The target is the thiol:disulfide interchange protein DsbD from Pseudomonadota, possibly a single domain of it: MTQQTLDVTGLKCPLPILRAKKALAALETGDELTVLATDAGAPDDFAAFCKQTGHALLASETLDGGVFKLVLKHK

The starting binder is an antibody Fv: VH: QVQLVQSGAEVKKPGASVKVSCKAFGYTFTDDAMHWVRQAPGQGLEWVGWIIPDIGFTKYAQKFQGRVTMTRDTSISTAYMELSRLRSDDTAVYYCARLVQPDSYTQKLVWGQGTMVTVSS VL: DIQMTQSPSSVSASVGDRVTIACRASQDISNYFNWYQQRPGKAPQLLIYAASNLDSGVPSRFSGSGSGTDFTLTINSLQPEDFATYYCQQLFSSPHTFGGGTKLEIK

Predicted complex (target, then binder):
């Protein structure tokens, strides 16, 4: 199981999703991707992204400073 | 050279659907998002939505939610926008536009030539 | 949704004039902001990205400034081919809304 962090803070839609799908393409089933984002739409976008692609959204939380932490698990 | 070539003009009756195509040349179609923007005659530009062709992920402006469907065929590097239940105020030129990143943070659009869709009885 | 308000809606000017067009965002959008030129019958073409960066091939008489909520496009020494409509766009969040446009007419 690989765990990787993707920092997309400062990027605006659709860039966080575009970067996350590229990162996930390099991962395998069961690997985890932690996404750090500041785009206000990111929590909703990543929930929809996971629903559509079949990846699991393991966590969605807001950290200090307005940073969203989203943990995805590759399908 | 990057180029977006759209399908030809369409004339439709109210209540029908239209599907506009946008074929991409000169870049890896699955690497970038594709936007759709329309412009009614004599009016401004209106963002319709975007698609990430690789995975088919879409986001639509609320105004079009439920009537627009954006799809793609990656084997022929072509994006599609279908608008249903057409009405006369959907008469517009519909543009596809490739998202380009000149650096990590900025976005710019490179536009297709546009497709005129006329909705009249 | 972020509203983009352009002013003026139209302007009439002579060749050689300096023209300034304004665009205001309804909230802080930093520099996630582009300017486009649309000549009659043509697709829009990018002029300026990230508020102040000239796109490749755009004449140096065009410049952009601003950040946050207030943005300007300036055309120095207006040329006949600059007759067009100019649009601003925010790329801060979806929907990526456009301003209403400013039509530049040459006297």
């Amino acid at each position: 199981m690989t765990q990787q962090t993707l920092d997309v803070t400062g990027l605006k839609c659709p860039l966080p999703i575009l970067r996350a799908k590229k990162a996930l393409a390099a991962l395998e089933t069961g690997d985890e991707l932690t996404v750090l984002a500041t785009d206000a739409g990111a929590p909703d976008d990543f929930a929809a992204f996971c629903k559509q692609t079949g990846h699991a959204l393991l966590a969605s939380e807001t950290l200090d400073g307005g940073v969203f932490k989203l943990v995805l698990k590759h399908k | 050279q990057v180029q977006l070539v759209q399908s030809g003009a369409e004339v439709k009756k109210p209540g029908a659907s239209v599907k506009v195509s946008c074929k991409a040349f000169g870049y890896t179609f699955t690497d970038d998002a594709m936007h759709w923007v329309r412009q009614a005659p004599g009016q401004g530009l209106e963002w319709v939505g975007w698609i990430i062709p690789d995975i088919g992920f879409t986001k639509y402006a609320q105004k079009f939610q439920g009537r627009v469907t954006m799809t793609r065929d990656t084997s022929i590097s072509t994006a599609y926008m279908e608008l249903s239940r057409l009405r006369s105020d959907d008469t517009a030129v519909y543009y596809c536009a490739r998202l380009v990143q000149p650096d990590s943070y900025t976005q710019k659009l490179v536009w297709g030539q546009g497709t005129m869709v006329t909705v009249s009885s | 949704d972020i509203q983009m308000t352009q002013s003026p809606s139209s302007v009439s000017a002579s060749v050689g004039d300096r023209v300034t067009i304004a665009c205001r965002a309804s909230q802080d959008i930093s520099n996630y902001f582009n300017w486009y030129q649309q000549r009659p019958g043509k697709a829009p073409q990018l002029l300026i990205y990230a508020a102040s960066n000239l796109d490749s091939g755009v004449p140096s008489r065009f410049s952009g400034s601003g950040s946050g909520t207030d943005f300007t496009l300036t055309i120095n020494s207006l040329q006949p081919e600059d007759f067009a409509t100019y649009y601003c766009q925010q790329l801060f969040s979806s929907p990526h809304t456009f301003g209403g446009g400013t039509k530049l007419e040459i006297k």

The site spans a target loop from Thr9 to Pro14 and two helical stretches, Leu15 to Lys21 and Gly41 to Thr53. All structures and binding effects here are a model's estimates, not measurements. Binder residues are marked heavy or light, unmarked residues are the target's, and numbering is sequential along each chain. Each step is compared with the parent, the best design so far.

What is the expected effect of arginine in place of heavy Asp31, a CDR-H1 residue that grazes Leu18 and Lys22?

Prediction: Probably much weaker binding. Arginine only brushes Leu18, and heavy Ile55 loses its backbone hydrogen bond to Gln52. Nearby target lysines may repel the positive charge.

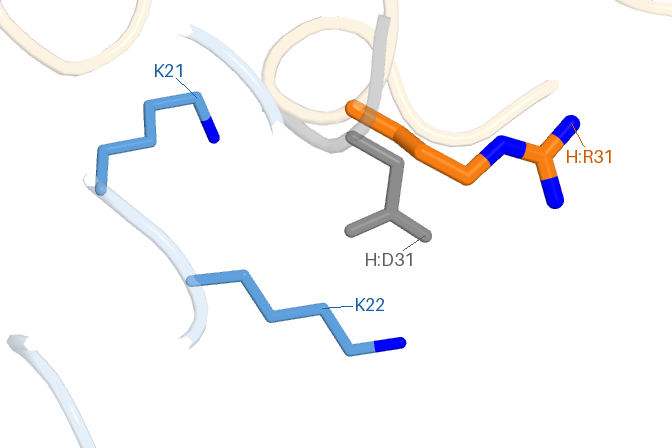
Arginine (orange) in place of heavy Asp31 (gray), with target Lys21 and Lys22 in blue. These views use one predicted model apiece and draw its polar contacts as dashes; the discussion ignores those that don't recur across predictions.

Does phenylalanine in place of heavy Gln101, which rests against Leu15 from CDR-H3, tighten binding?

Prediction: No, binding is weaker. The ring reaches both Leu15 and Leu18, but heavy Ser104 loses its backbone hydrogen bond to Arg19. The added bulk may fit poorly.

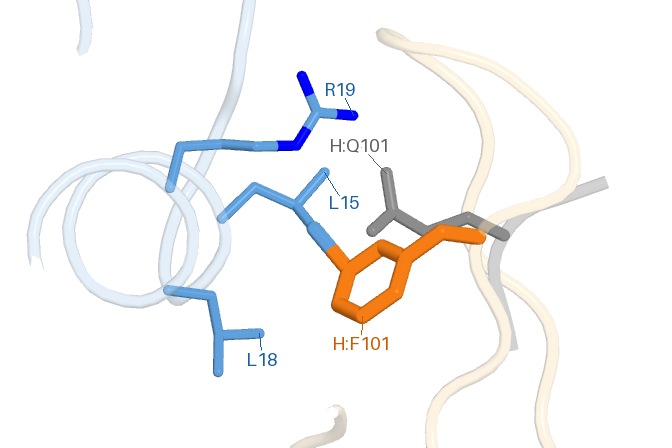
Phenylalanine in place of heavy Gln101, with Leu15, Leu18 and Arg19.

Heavy Gln107 in CDR-H3 hydrogen-bonds to the backbone of Lys12 and Cys13 and touches Leu15. Would skipping leucine in its place mean missing a better binder?

Prediction: No, binding is expected to fall sharply. Leucine makes no lasting contact, and heavy Thr30, Gly56 and Ser104 lose their backbone hydrogen bonds to the target. The glutamine amide likely anchors the wider interface.

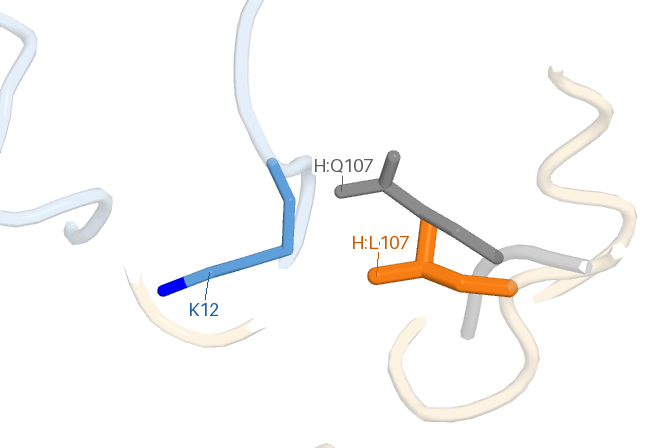
Leucine in place of heavy Gln107, with Lys12 and the parent overlaid on the new pose.

What should we expect from leucine in place of heavy Asp31, at the fringe of Leu18 and Lys22?

Prediction: Probably diminished binding. Leucine skims Leu18, and the bond from heavy Ile55 to Gln52 is again lost. A neutral residue costs less than a positive one, suggesting that negative charge helps here.

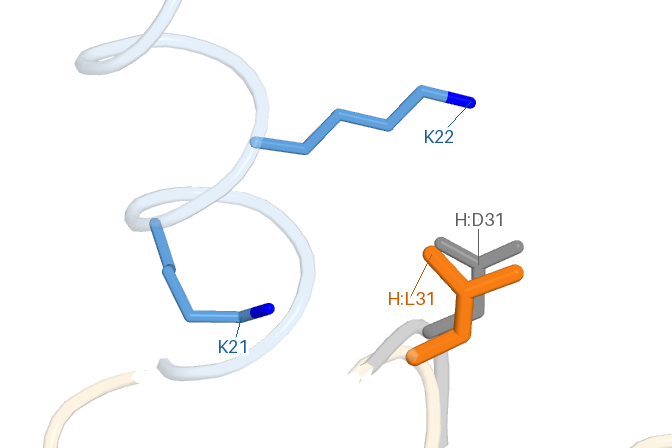
Leucine in place of heavy Asp31, with Lys21 and Lys22.

Heavy Phe57 in CDR-H2 lies against Ile17, Ala48, Phe49 and Gln52. Is binding tighter with alanine in its place?

Prediction: No, it weakens. Alanine scarcely reaches Gln52, and heavy Ile55 and Gly56 lose their backbone hydrogen bonds to that residue. A methyl group seems too small to cover this largely hydrophobic patch.

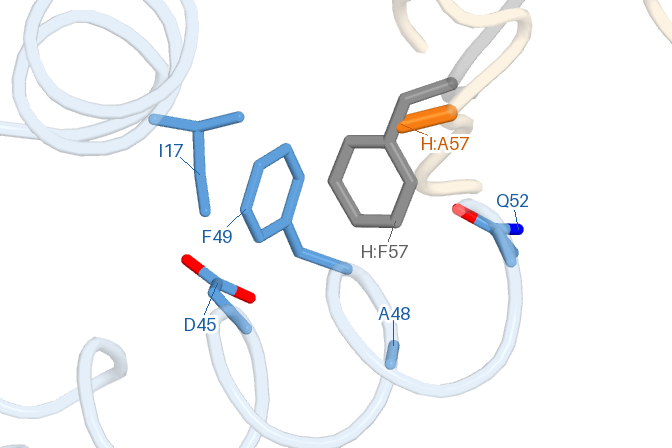
Alanine in place of heavy Phe57, with Ile17, Ala48, Phe49 and Gln52.

Heavy Ser104 in CDR-H3 bonds to Arg19 through its backbone. Would passing over tyrosine in its place cost us a better binder?

Prediction: Yes, modelled binding improves, and this variant becomes the parent. Tyrosine lies against Leu11 and hydrogen-bonds to the Asp7 backbone, while heavy Gln101 takes up a bond to Arg19. The gain plausibly comes from reaching surface that serine cannot.

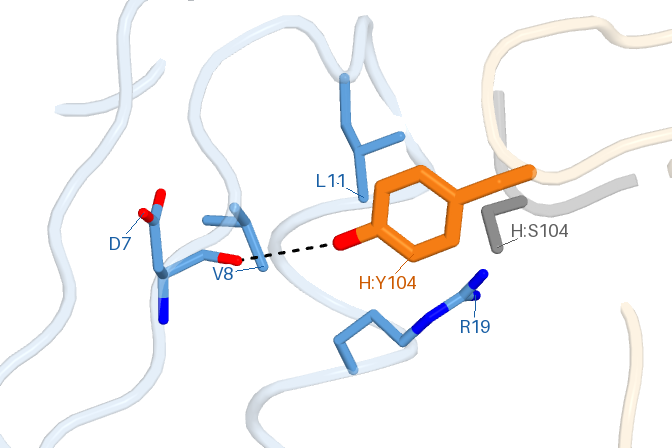
Tyrosine in place of heavy Ser104, with Asp7, Val8, Leu11 and Arg19.

What is the likely result of leucine in place of heavy Phe57, whose ring meets Ile17, Ala48, Phe49 and Gln52?

Prediction: Probably improved binding, so the substitution is carried forward. Leucine gives up Ile17 but keeps the rest. Heavy Ile55 gains Thr53, and heavy Trp50 packs against Cys13 as light His96 ceases to. A more compact hydrophobe may let its neighbours settle closer while still covering the patch.

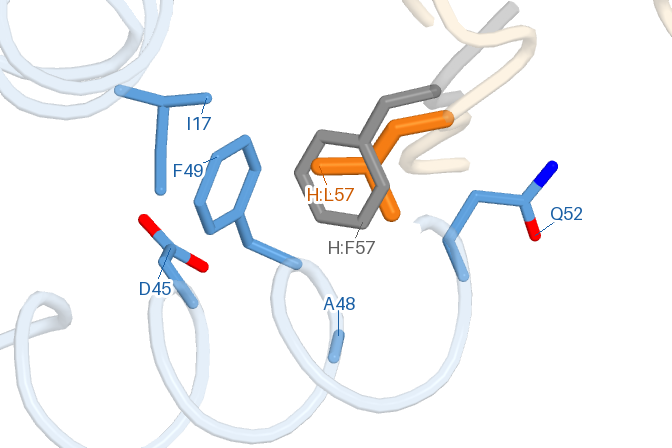
Leucine in place of heavy Phe57, with Ile17, Ala48, Phe49 and Gln52.

Heavy Gln101 now touches Leu15 and hydrogen-bonds to Arg19. Does methionine in its place strengthen binding?

Prediction: No, computed binding is weaker. Methionine adds Leu18, and the Arg19 bond passes to the heavy Tyr104 backbone, but heavy Gln107 loses its bond to Lys12. Reaching toward Leu18 may strain CDR-H3.

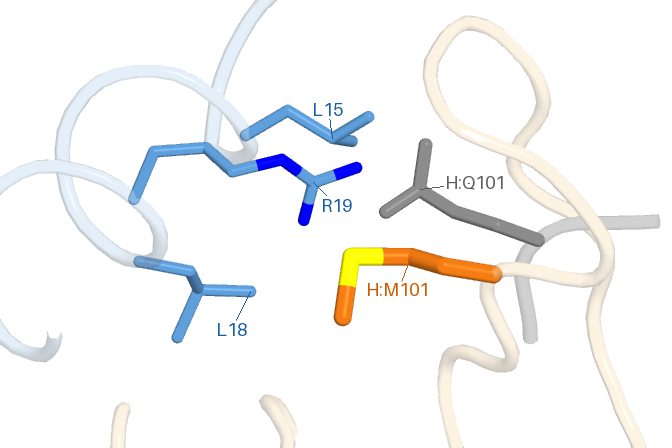
Methionine in place of heavy Gln101, with Leu15, Leu18 and Arg19.

On this parent, would we miss a better binder by omitting phenylalanine in place of heavy Gln101, the partner of Leu15 and Arg19?

Prediction: No, expected binding declines. The ring contacts Leu15 and Leu18 without the bond to Arg19. Once more, a large hydrophobe seems ill suited despite its extra contact.

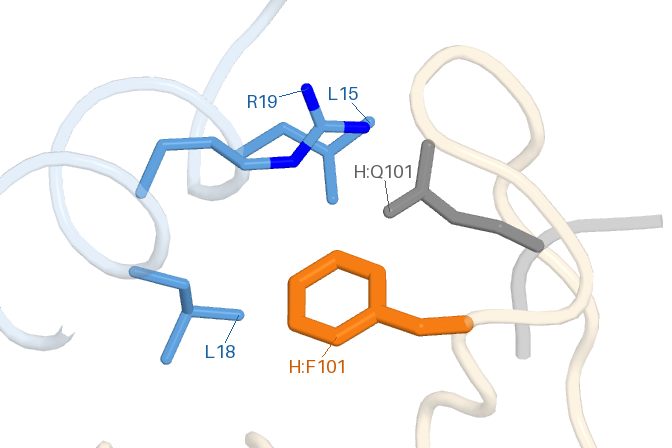
Phenylalanine in place of heavy Gln101, with Leu15, Leu18 and Arg19.

Heavy Ile55 in CDR-H2 sits against Lys21, Phe49 and Thr53, its backbone bonded to Gln52. What is expected of tyrosine in its place?

Prediction: Probably a large loss of binding. Tyrosine keeps all the same partners, so the contacts do not explain the drop.

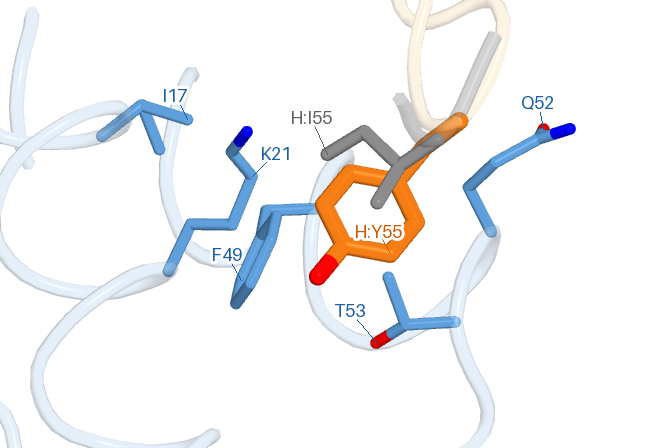
Tyrosine in place of heavy Ile55, with Lys21, Phe49, Gln52 and Thr53.

Does the binder hold more tightly with valine in place of heavy Gln101, which contacts Leu15 and bonds to Arg19?

Prediction: No, binding is essentially unchanged, and the parent stays. Valine keeps Leu15, the heavy Tyr104 backbone bonds to Arg19, and light His96 loses its bond to Cys13. Glutamine's hydrogen bond thus looks dispensable, which points to size or shape as the trouble with methionine and phenylalanine.

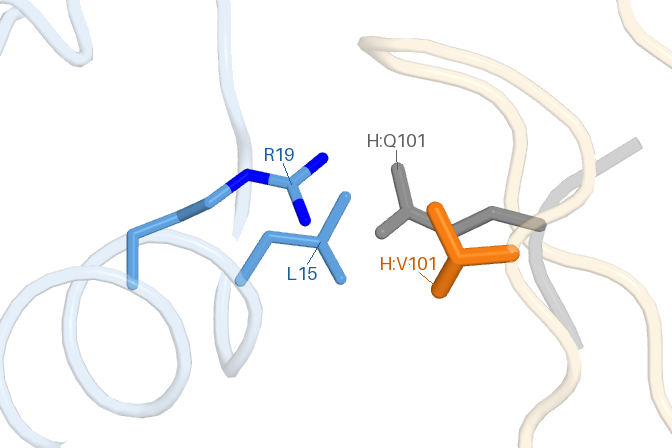
Valine in place of heavy Gln101, with Leu15 and Arg19.

Heavy Asp54 in CDR-H2 leans on Lys21 and forms a salt bridge with it. Would leaving out leucine in its place forfeit a better binder?

Prediction: No, modelled binding drops steeply. Leucine still touches Lys21 but cannot pair with its charge, so the salt bridge is probably what matters.

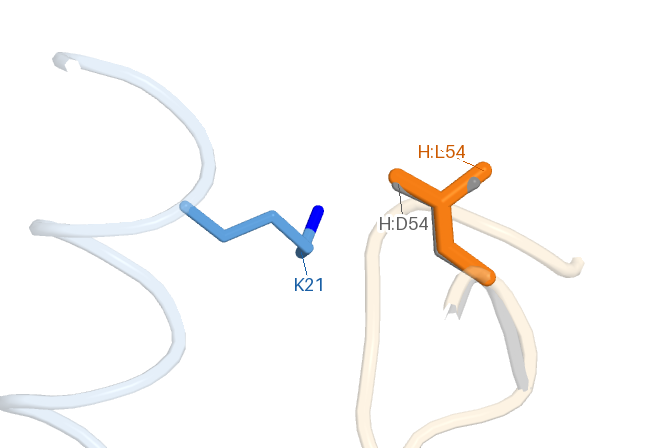
Leucine in place of heavy Asp54, with Lys21.

What outcome is expected for lysine in place of heavy Leu57, which covers Ala48, Phe49 and Gln52?

Prediction: Probably far weaker binding. The model finds no reliable placement for this variant, so its contacts are unknown. Putting a charge on a hydrophobic patch is one plausible cause.

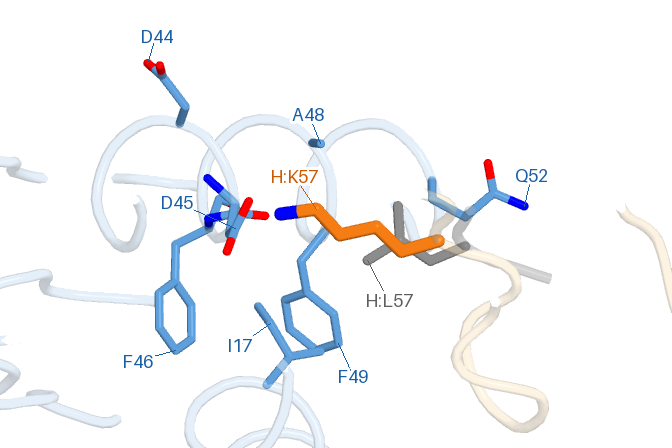
Lysine in place of heavy Leu57, overlaid on the parent's pose, with Ile17, Asp45, Ala48, Phe49 and Gln52.

Is binding tighter with tyrosine in place of light Leu91, a CDR-L3 residue in faint contact with Lys12?

Prediction: Yes, it is tighter, and this variant becomes the parent. Tyrosine also just grazes Lys12, and light His96 loses its hydrogen bond to the Cys13 backbone. These contacts leave the gain unexplained.

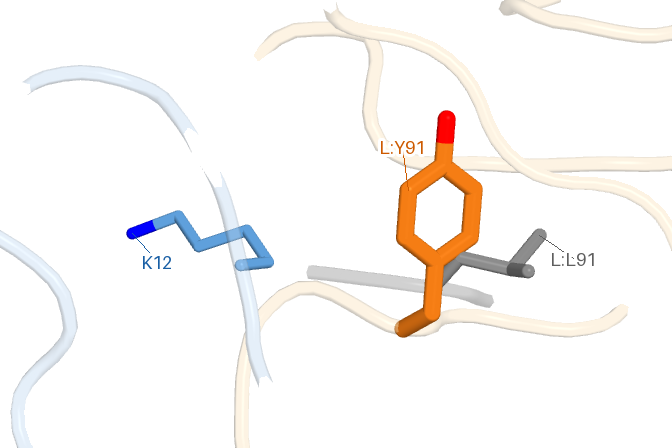
Tyrosine in place of light Leu91, with Lys12.

Heavy Gln107 still bonds to the Lys12 and Cys13 backbone and touches Leu15. Would skipping lysine in its place mean missing a better binder?

Prediction: No, computed binding is much worse. Lysine finds no stable partner, heavy Leu99 loses Leu15, and heavy Gln101 loses its bond to Arg19. Like leucine, lysine apparently cannot stand in for an amide, which can both donate and accept hydrogen bonds.

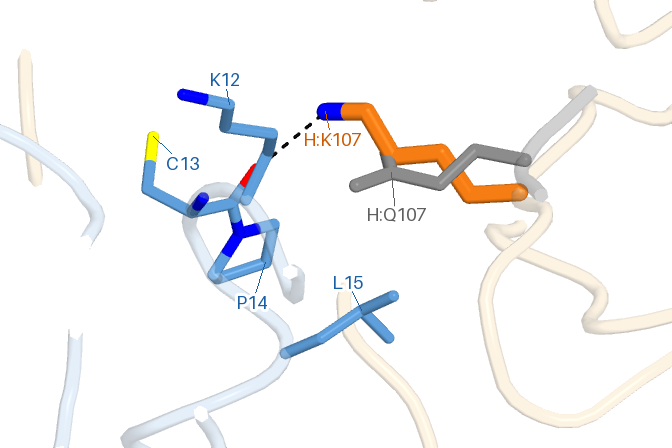
Lysine in place of heavy Gln107, with Lys12, Cys13, Pro14 and Leu15.

What should follow from serine in place of heavy Leu57, which rests on Ala48, Phe49 and Gln52?

Prediction: Probably diminished binding. Serine only brushes Phe49 and Gln52, although heavy Thr30 gains a backbone hydrogen bond to Lys21. As with alanine, a short side chain likely leaves the patch uncovered.

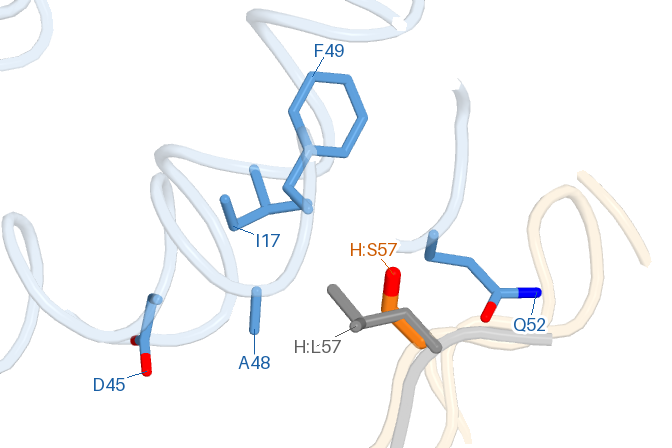
Serine in place of heavy Leu57, with Ile17, Ala48, Phe49 and Gln52.

The best design overall carries tyrosine in place of heavy Ser104, leucine in place of heavy Phe57 and tyrosine in place of light Leu91. It is predicted to bind far better than the start, and its interface is modelled with confidence.

Its sequence is: VH: QVQLVQSGAEVKKPGASVKVSCKAFGYTFTDDAMHWVRQAPGQGLEWVGWIIPDIGLTKYAQKFQGRVTMTRDTSISTAYMELSRLRSDDTAVYYCARLVQPDYYTQKLVWGQGTMVTVSS VL: DIQMTQSPSSVSASVGDRVTIACRASQDISNYFNWYQQRPGKAPQLLIYAASNLDSGVPSRFSGSGSGTDFTLTINSLQPEDFATYYCQQYFSSPHTFGGGTKLEIK

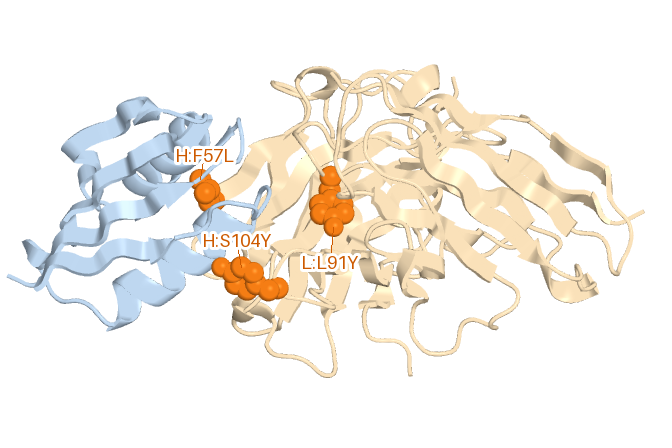
The final complex, with the target pale blue, the binder pale orange and the side chains that differ from the start as orange spheres.

Against this target, the predictions favor two polar anchors: glutamine at heavy 107 for the backbone of Lys12 and Cys13, and aspartate at heavy 54 for the charge of Lys21. Around Phe49 they favor medium aliphatic side chains, isoleucine at heavy 55 and leucine at heavy 57. Tyrosine is preferred at heavy 104, where packing against Leu11 persists in the final model although the Asp7 bond does not, and at light 91, for reasons that remain unclear. Heavy 101 accepts glutamine or valine beside Leu15, and heavy 31 does best as aspartate. Other contacts, including heavy Trp50 on Pro14, heavy Lys59 with Asp45, and light Tyr32 and Phe92 on Lys12, complete the interface but are untested.

The predictions disfavor replacing either anchor, removing or reversing the charge at heavy 31, and putting tyrosine at heavy 55, a large hydrophobe at heavy 101, or a small or positively charged residue at heavy 57.